The target is a DUF2188 domain-containing protein from Streptomyces.

Target sequence: METQRYTIGKRDEEGFYPVTVDQTPAGTVHRRHGSWYATMPGHPVQRAADRHQAAAHLVTLIDQGKRPPSPLRPPSTHPPTGCAPP

Starting nanobody (VHH), numbered sequentially along the chain: EVQLVESGGGLVQAGGSLRLSCAASGFTFSTYRITWYRQAPGKEREWVAAIDSAGMTFYADSVKGRFTISRDNSKNTVYLQMNSLKPEDTAVYYCNVKVIRPGRPTENYWGQGTQVTVSS

Structure prediction before any mutation:
């Protein structure tokens, strides 16, 4: 019996559902014109027939060792957004 | 750091056009969905248009056929071409990105906004 590896979260106002894989954010799924699409940042968008197949694409990417990229930032002397630089 | 800076707002007569720009930095721009929102005085912020990493576009019903969102990944910039403007389009326009990081909650980033005023 398969243990569910992903959670599809609450649809946001833009129509996208956040997806976690193994309790870590992996991307989103959304519906457009009768198809579902899975998006992991840094990787091609993948089409599926339903939301669960779309989320399973994100699990497949995780199993292939793929991850959302870290935001570009230099080795830090500056805090994240919301703090002034020195 | 993630930054979004909107520009191109102004005063325009009804029926006119404006083009907004959202310049982005501090993240892998080409891989993220970028979204325009707007907020009129005394009203809740509302979604307007989005463009994903594949270039697929999404529009709120109130702007469909009048607004066009586009992106230029070489300039890290998203545009909102606004045609056939109505007084109801008067608002501060913001761009937004939802950044996903391994081991952290998804983070929302907003620009400072650019004012659009449509006179009748």
């Amino acid at each position: 019996m398969e243990t569910q590896r992903y959670t599809i979260g609450k649809r946001d106002e833009e129509g996208f559902y956040p997806v976690t894989v193994d309790q870590t954010p992996a991307g989103t799924v959304h519906r457009r014109h009768g198809s579902w699409y899975a998006t992991m940042p840094g990787h091609p968008v993948q089409r599926a027939a339903d939301r669960h197949q779309a989320a399973a694409h994100l699990v497949t990417l995780i199993d292939q060792g793929k991850r959302p990229p870290s935001p570009l930032r230099p080795p830090s002397t500056h805090p994240p957004t919301g703090c002034a630089p020195p | 750091e993630v930054q979004l800076v909107e520009s191109g707002g102004g005063l325009v007569q009804a029926g006119g056009s404006l083009r907004l720009s959202c310049a982005a930095s501090g993240f892998t721009f080409s891989t993220y969905r970028i979204t325009w929102y707007r907020q009129a005085p005394g009203k809740e912020r509302e979604w307007v248009a989005a463009i994903d990493s594949a270039g697929m576009t999404f529009y709120a019903d109130s702007v469909k056929g009048r607004f066009t969102i586009s992106r230029d990944n070489s300039k890290n910039t998203v545009y909102l071409q606004m045609n056939s403007l109505k007084p109801e389009d008067t608002a501060v326009y913001y761009c937004n990105v939802k950044v996903i990081r391994p081991g952290r909650p998804t983070e929302n980033y907003w620009g400072q906004g650019t004012q659009v005023t449509v006179s009748s």

All structures and outcomes below are computed rather than measured, and real binding may differ.

## Trial 1

The variant with histidine in place of Phe27 and aspartate in place of Tyr32 is predicted to be worse than the parent sequence, the best design so far. Of these CDR1 residues, Phe27 grazes target Leu72 and Tyr32 rests against target Pro41. Aspartate would cover a proline ring poorly, but the variant cannot be placed reliably, and neither replacement can be singled out.

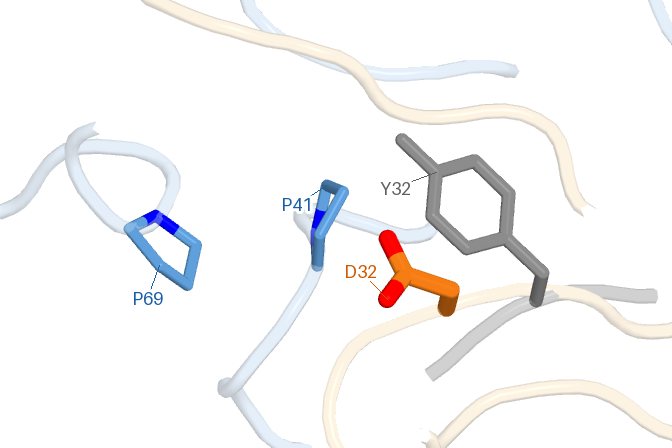
Aspartate in place of Tyr32 near target Pro41 and Pro69, with the old side chain gray, the new one orange and target residues blue. In every panel, a dashed line is a polar contact in that particular model; the text goes by what most predictions agree on, which may be fewer bonds.

## Trial 2

With glutamate in place of Tyr32 and arginine in place of Pro102, the binder is predicted to hold the target less firmly. Pro102, in CDR3, only brushes target Thr24 and Pro68. Losing the tyrosine ring against target Pro41 may be the cost, although no dependable pose emerges to show this.

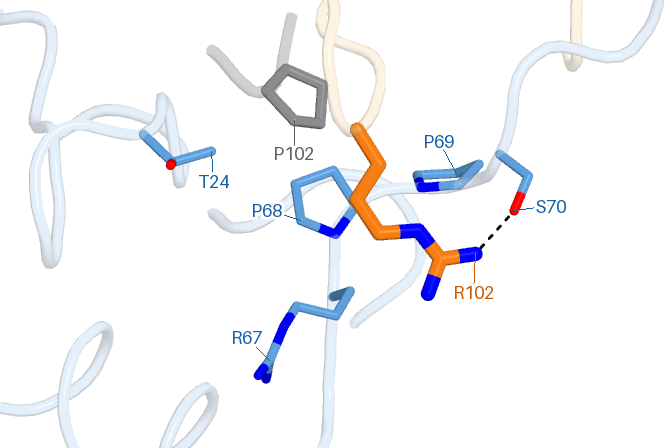
Arginine in place of Pro102, with target Thr24 and Arg67 to Ser70.

## Trial 3

The variant with asparagine in place of Lys98 is computed to perform far worse than the parent sequence. This CDR3 lysine forms a salt bridge with target Glu14. The variant's binding mode is uncertain, but asparagine is shorter and neutral, which suggests that the charge pair is an important anchor.

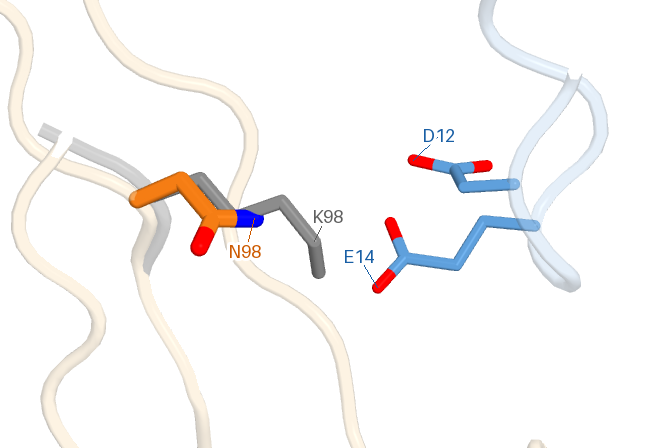
Asparagine in place of Lys98, laid onto the parent pose beside target Asp12 and Glu14.

## Trial 4

Introducing lysine in place of Arg33 and glutamine in place of Thr57 greatly decreases predicted affinity. Arg33, in CDR1, forms salt bridges with target Asp12 and Glu14 and lies against target Phe16. Thr57, in CDR2, has a backbone hydrogen bond to target Arg32. Lysine keeps the charge but may not span the carboxylates as arginine's broad guanidinium group does. With paired replacements and no reliable pose, this remains conjecture.

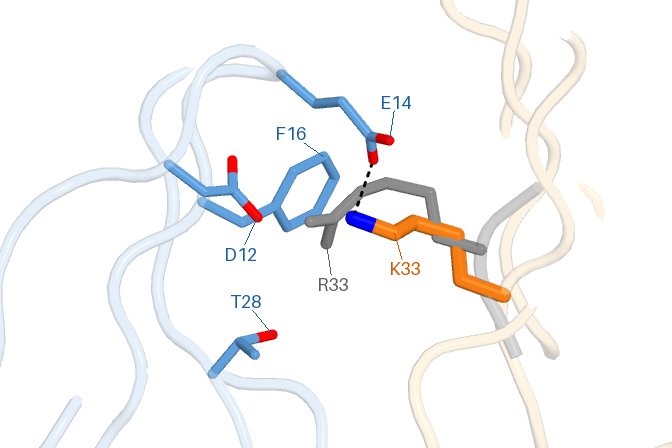
Lysine in place of Arg33, with target Asp12, Glu14, Phe16 and Thr28.

## Trial 5

With glutamine in place of Ser53 and leucine in place of Tyr109, the binder is expected to bind less tightly. Ser53, in CDR2, lightly touches target Thr39 and Val45, while Tyr109, in CDR3, meets target Thr81. The variant's placement is unresolved, and these contacts do not establish a cause.

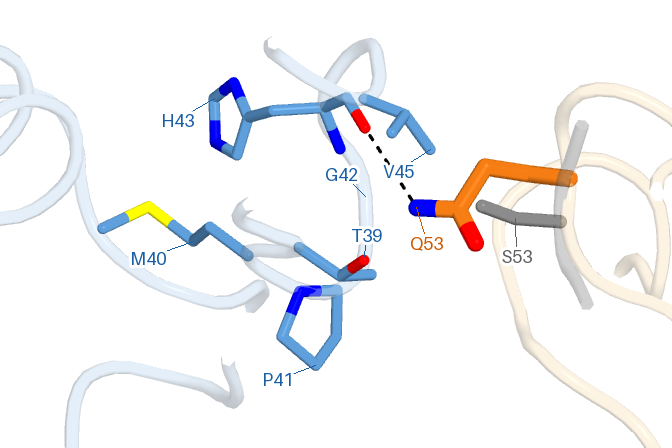
Glutamine in place of Ser53, with target Thr39 to His43 and Val45.

## Trial 6

Compared with the parent sequence, glutamate in place of Ala54 is predicted to be better, and it is carried forward. The alanine, in CDR2, sits against target Val45. Glutamate keeps that contact and adds a hydrogen bond to the Val45 backbone, whose amide is a natural partner for a carboxylate. This apparently outweighs losing the hydrogen bond from binder Tyr37 to target Glu13 and the contact of binder Met56 with target Tyr37.

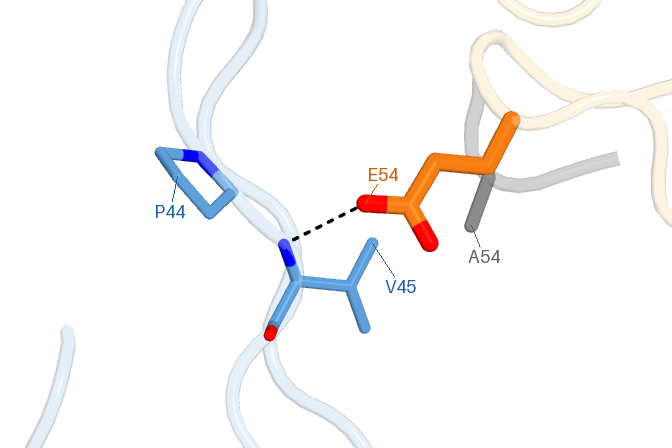
Glutamate in place of Ala54, with target Pro44 and Val45.

## Trial 7

With lysine in place of Thr35, the modelled binder holds the target less firmly. The CDR1 threonine hydrogen-bonds to target Glu14. Lysine forms salt bridges with target Asp12 and Glu14, and binder Trp47, Ala50 and Phe58 gain interactions with that glutamate. However, binder Tyr37 loses its hold on it, and binder Glu54 loses its bond to the target backbone. The new salt bridges seem not to repay this rearrangement.

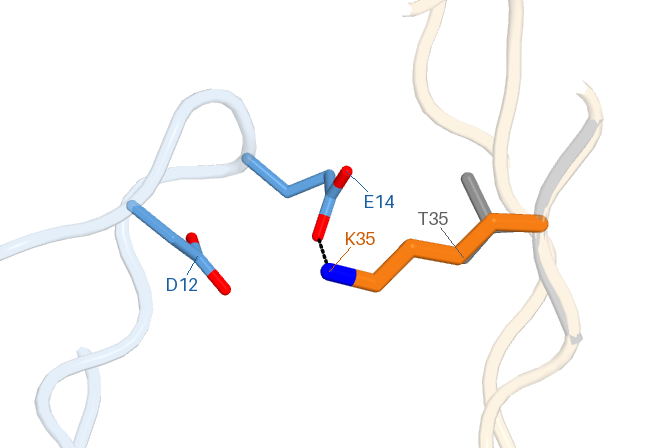
Lysine in place of Thr35 near target Asp12 and Glu14, with the parent binder laid onto the new pose.

## Trial 8

The variant with tryptophan in place of Tyr32 is predicted to perform far worse than the parent sequence. Tyrosine lies against target Pro41, whereas tryptophan yields no trustworthy complex. Aromatic character alone thus appears insufficient, perhaps because the larger indole does not fit.

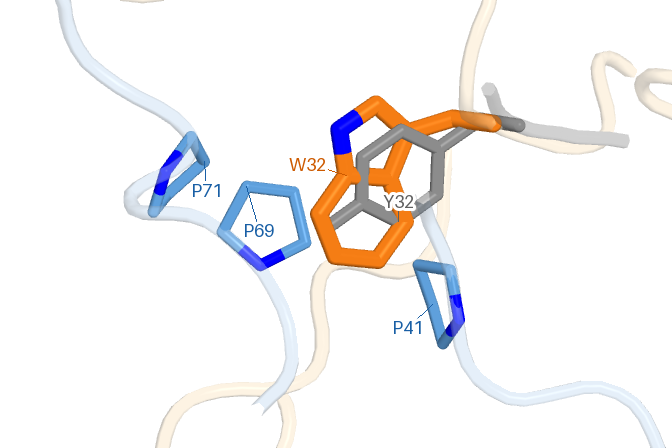
Tryptophan in place of Tyr32, with target Pro41, Pro69 and Pro71.

## Trial 9

Together, leucine in place of Phe27 and glutamate in place of Met56 sharply decrease computed affinity. Phe27 skims target Pro71 and Leu72, and Met56, in CDR2, lies along target Arg32. Glutamate could in principle pair with that arginine, but no well-defined complex results, and either replacement may be responsible.

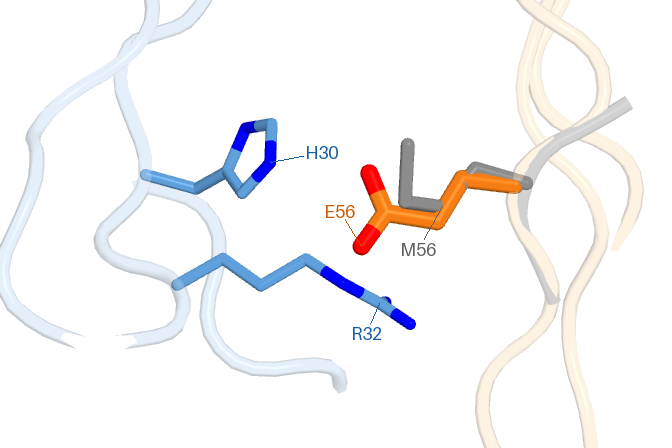
Glutamate in place of Met56, laid onto the parent pose beside target His30 and Arg32.

## Trial 10

With aspartate in place of Tyr32 and alanine in place of Glu54, the binder is expected to bind much less tightly. Asp32 gives up target Pro41 and finds no lasting partner. Ala54 still touches target Val45 but lacks the hydrogen bond. The binder shifts, restoring the contact of Met56 with target Tyr37 while parting Thr28 from target Pro69 and Ile100 from target Pro68. Both replacements plausibly contribute.

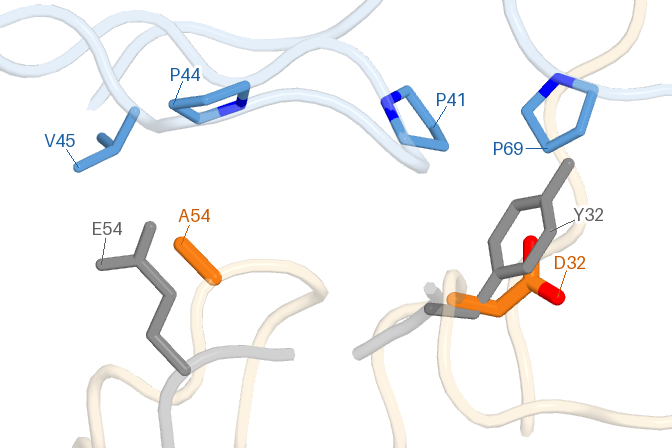
Alanine in place of Glu54 and aspartate in place of Tyr32, with target Pro41, Pro44, Val45 and Pro69.

## Trial 11

Tyrosine in place of both Thr31 and Arg101 is predicted to improve on the parent sequence, and both replacements are kept. In CDR1, Tyr31 retains the contacts with target Pro41 and Gly42 and reaches target Pro69, which binder Thr28 releases. In CDR3, Tyr101 retains target Pro71 and adds target Pro75. Aromatic rings often stack well against proline, which may explain the joint gain.

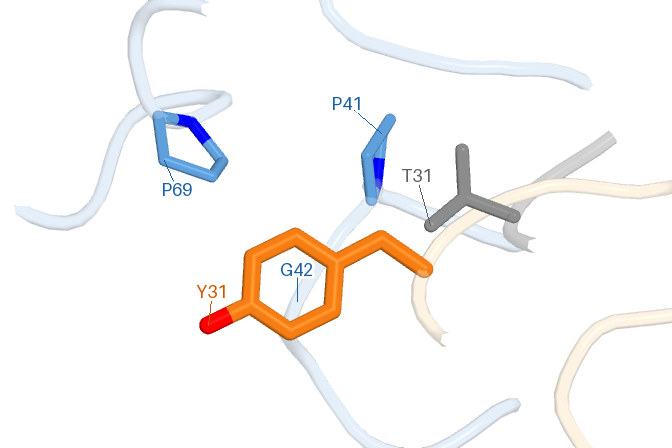
Tyrosine in place of Thr31, with target Pro41, Gly42 and Pro69.

## Trial 12

With threonine in place of Pro102 and isoleucine in place of Thr106, the binder is predicted to hold the target more firmly, and both are carried forward. The old CDR3 residues make only glancing contact. Thr102 now rests on target Pro68 and forms a backbone-to-backbone hydrogen bond with target Pro69, plausibly through the amide hydrogen that proline lacks. Ile106 offers a nonpolar surface to target Pro25. Binder Tyr101 also gains target Pro69 and Ser70, and binder Arg104 gains target Pro71. Each replacement's share of the benefit is unknown.

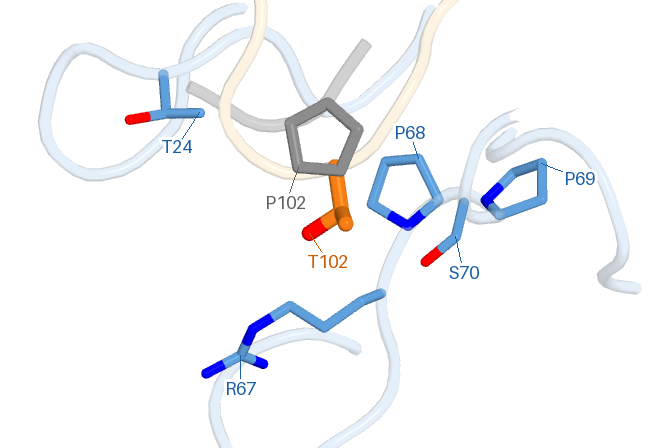
Threonine in place of Pro102, with target Thr24 and Arg67 to Ser70.

## Trial 13

The variant with leucine in place of Tyr31 and histidine in place of Arg33 is computed to perform far worse than the parent sequence. It has no reliable pose. Histidine, shorter and mostly neutral, is unlikely to sustain the salt bridges to target Asp12 and Glu14, while leucine removes the ring beside target Pro41, Gly42 and Pro69. Either loss could matter.

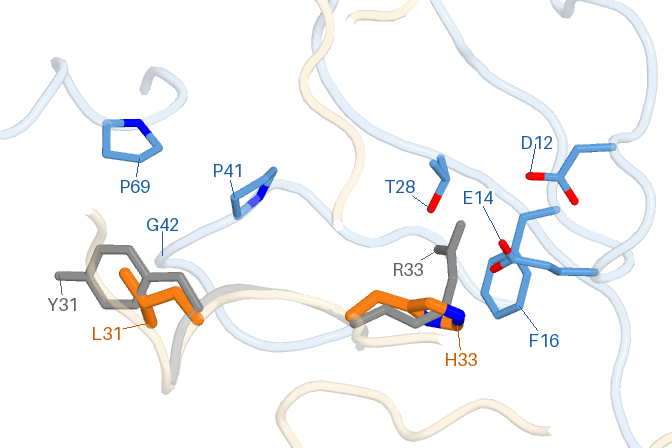
Histidine in place of Arg33 and leucine in place of Tyr31, laid onto the parent pose near target Asp12, Glu14, Phe16, Pro41 and Pro69.

## Trial 14

Combining tyrosine in place of Thr35 with valine in place of Thr102 greatly lowers predicted affinity. Tyr35 presses against target Glu14 and Phe16 without threonine's hydrogen bond. Binder Arg33 trades its salt bridges for a hydrogen bond to target Thr28, and binder Trp47 loses its bond to the backbone of target Glu13. Val102 keeps the backbone bond to target Pro69 but moves from target Pro68 to Arg67 and Ser70. Crowding at the acidic loop is a likely cause, though it is not tested alone.

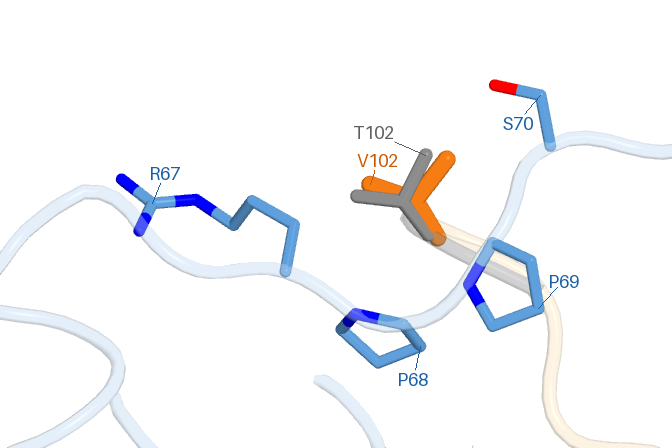
Valine in place of Thr102, with target Arg67 to Ser70.

## Trial 15

With glutamine in place of Glu107, the binder is expected to bind about as tightly, and the parent sequence is retained. Neither residue at this CDR3 position consistently touches the target, so its charge probably matters little. Binder Trp47 loses its hydrogen bond and packing with target Glu13 at no evident cost.

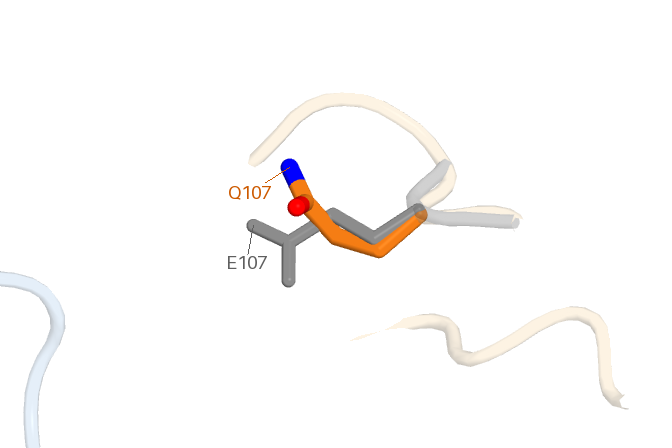
Glutamine in place of Glu107, with no target residue near enough to be drawn.

## Trial 16

Isoleucine in place of both Thr102 and Gly103 is predicted to be far worse than the parent sequence. Ile102 still meets target Pro68 but loses the backbone bond to target Pro69. Gly103 grazes target Thr24, whereas Ile103 has no stable partner. Binder Tyr101 also leaves target Pro69, and binder Trp47 leaves target Glu13. Adjacent bulky, branched residues may prevent a CDR3 shape that flexible glycine allows.

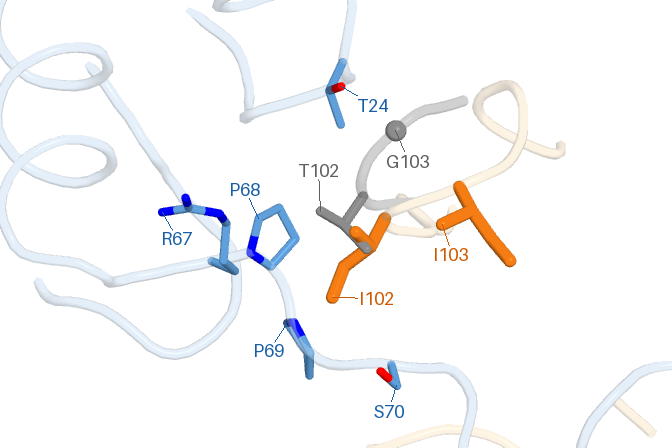
Isoleucine in place of Thr102 and Gly103, with target Thr24 and Arg67 to Ser70.

## Trial 17

With isoleucine in place of Tyr32 and leucine in place of Thr102, the modelled binder holds the target far less firmly. Ile32 meets target Pro71 instead of Pro41, and Leu102 meets target Pro25 instead of Pro68 and Pro69. The binder moves, with Gly26 to Thr28 lying along target Pro71 to Arg73 and forming backbone hydrogen bonds. These apparently do not offset the lost contacts, which include binder Tyr31 with target Gly42 and binder Trp47 with target Glu13.

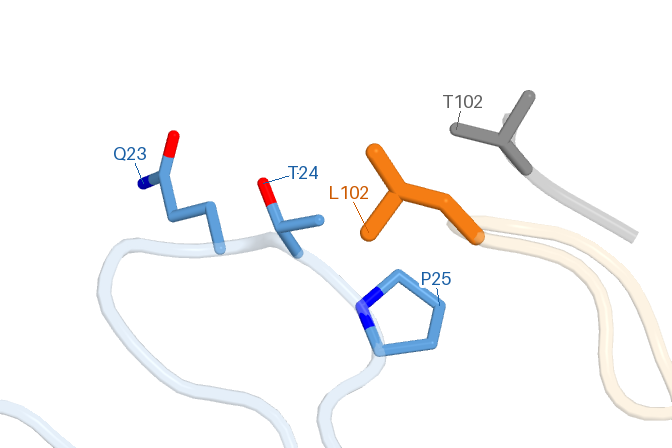
Leucine in place of Thr102 near target Gln23, Thr24 and Pro25, with the parent binder laid onto the new pose.

## Final design

The best design comes from trial 12 and carries Tyr31, Glu54, Tyr101, Thr102 and Ile106. It is predicted to be far better than the starting nanobody, and its interface is modelled with confidence.

Final sequence: EVQLVESGGGLVQAGGSLRLSCAASGFTFSYYRITWYRQAPGKEREWVAAIDSEGMTFYADSVKGRFTISRDNSKNTVYLQMNSLKPEDTAVYYCNVKVIYTGRPIENYWGQGTQVTVSS

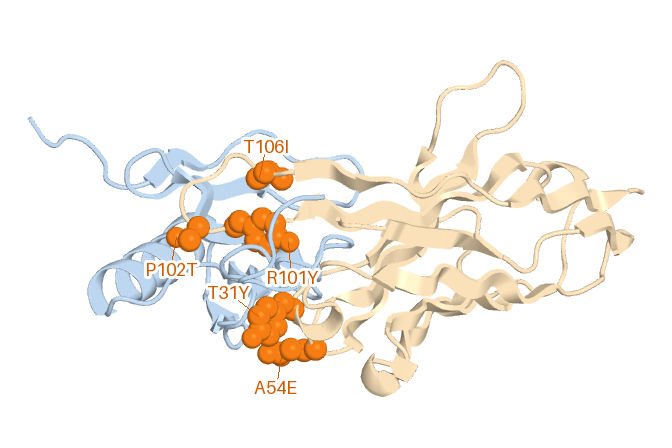
The whole final complex, with the target pale blue, the binder pale orange and side chains that differ from the start as orange spheres.

At the target's acidic loop, Asp12 to Glu14, the predictions favor long, positively charged side chains at binder Arg33 and Lys98. A small polar Thr35 and framework Tyr37 and Trp47 supply hydrogen bonds around them. In CDR2, they favor an acceptor such as Glu54 that reaches the backbone of target Val45, with binder Met56 to Phe58 retained around target Arg32.

Against the target's prolines, the predictions favor tyrosine at binder positions 31, 32 and 101, nonpolar Ile100 and Ile106, and Thr102 with its backbone bonded to target Pro69. Several of these preferences rest on paired replacements, and Ile100 is never varied.

The predictions argue against removing the existing salt bridges, enlarging position 35 even to add charge, exchanging Tyr32 for an acidic, aliphatic or larger residue, and placing bulky aliphatic side chains at positions 102 and 103.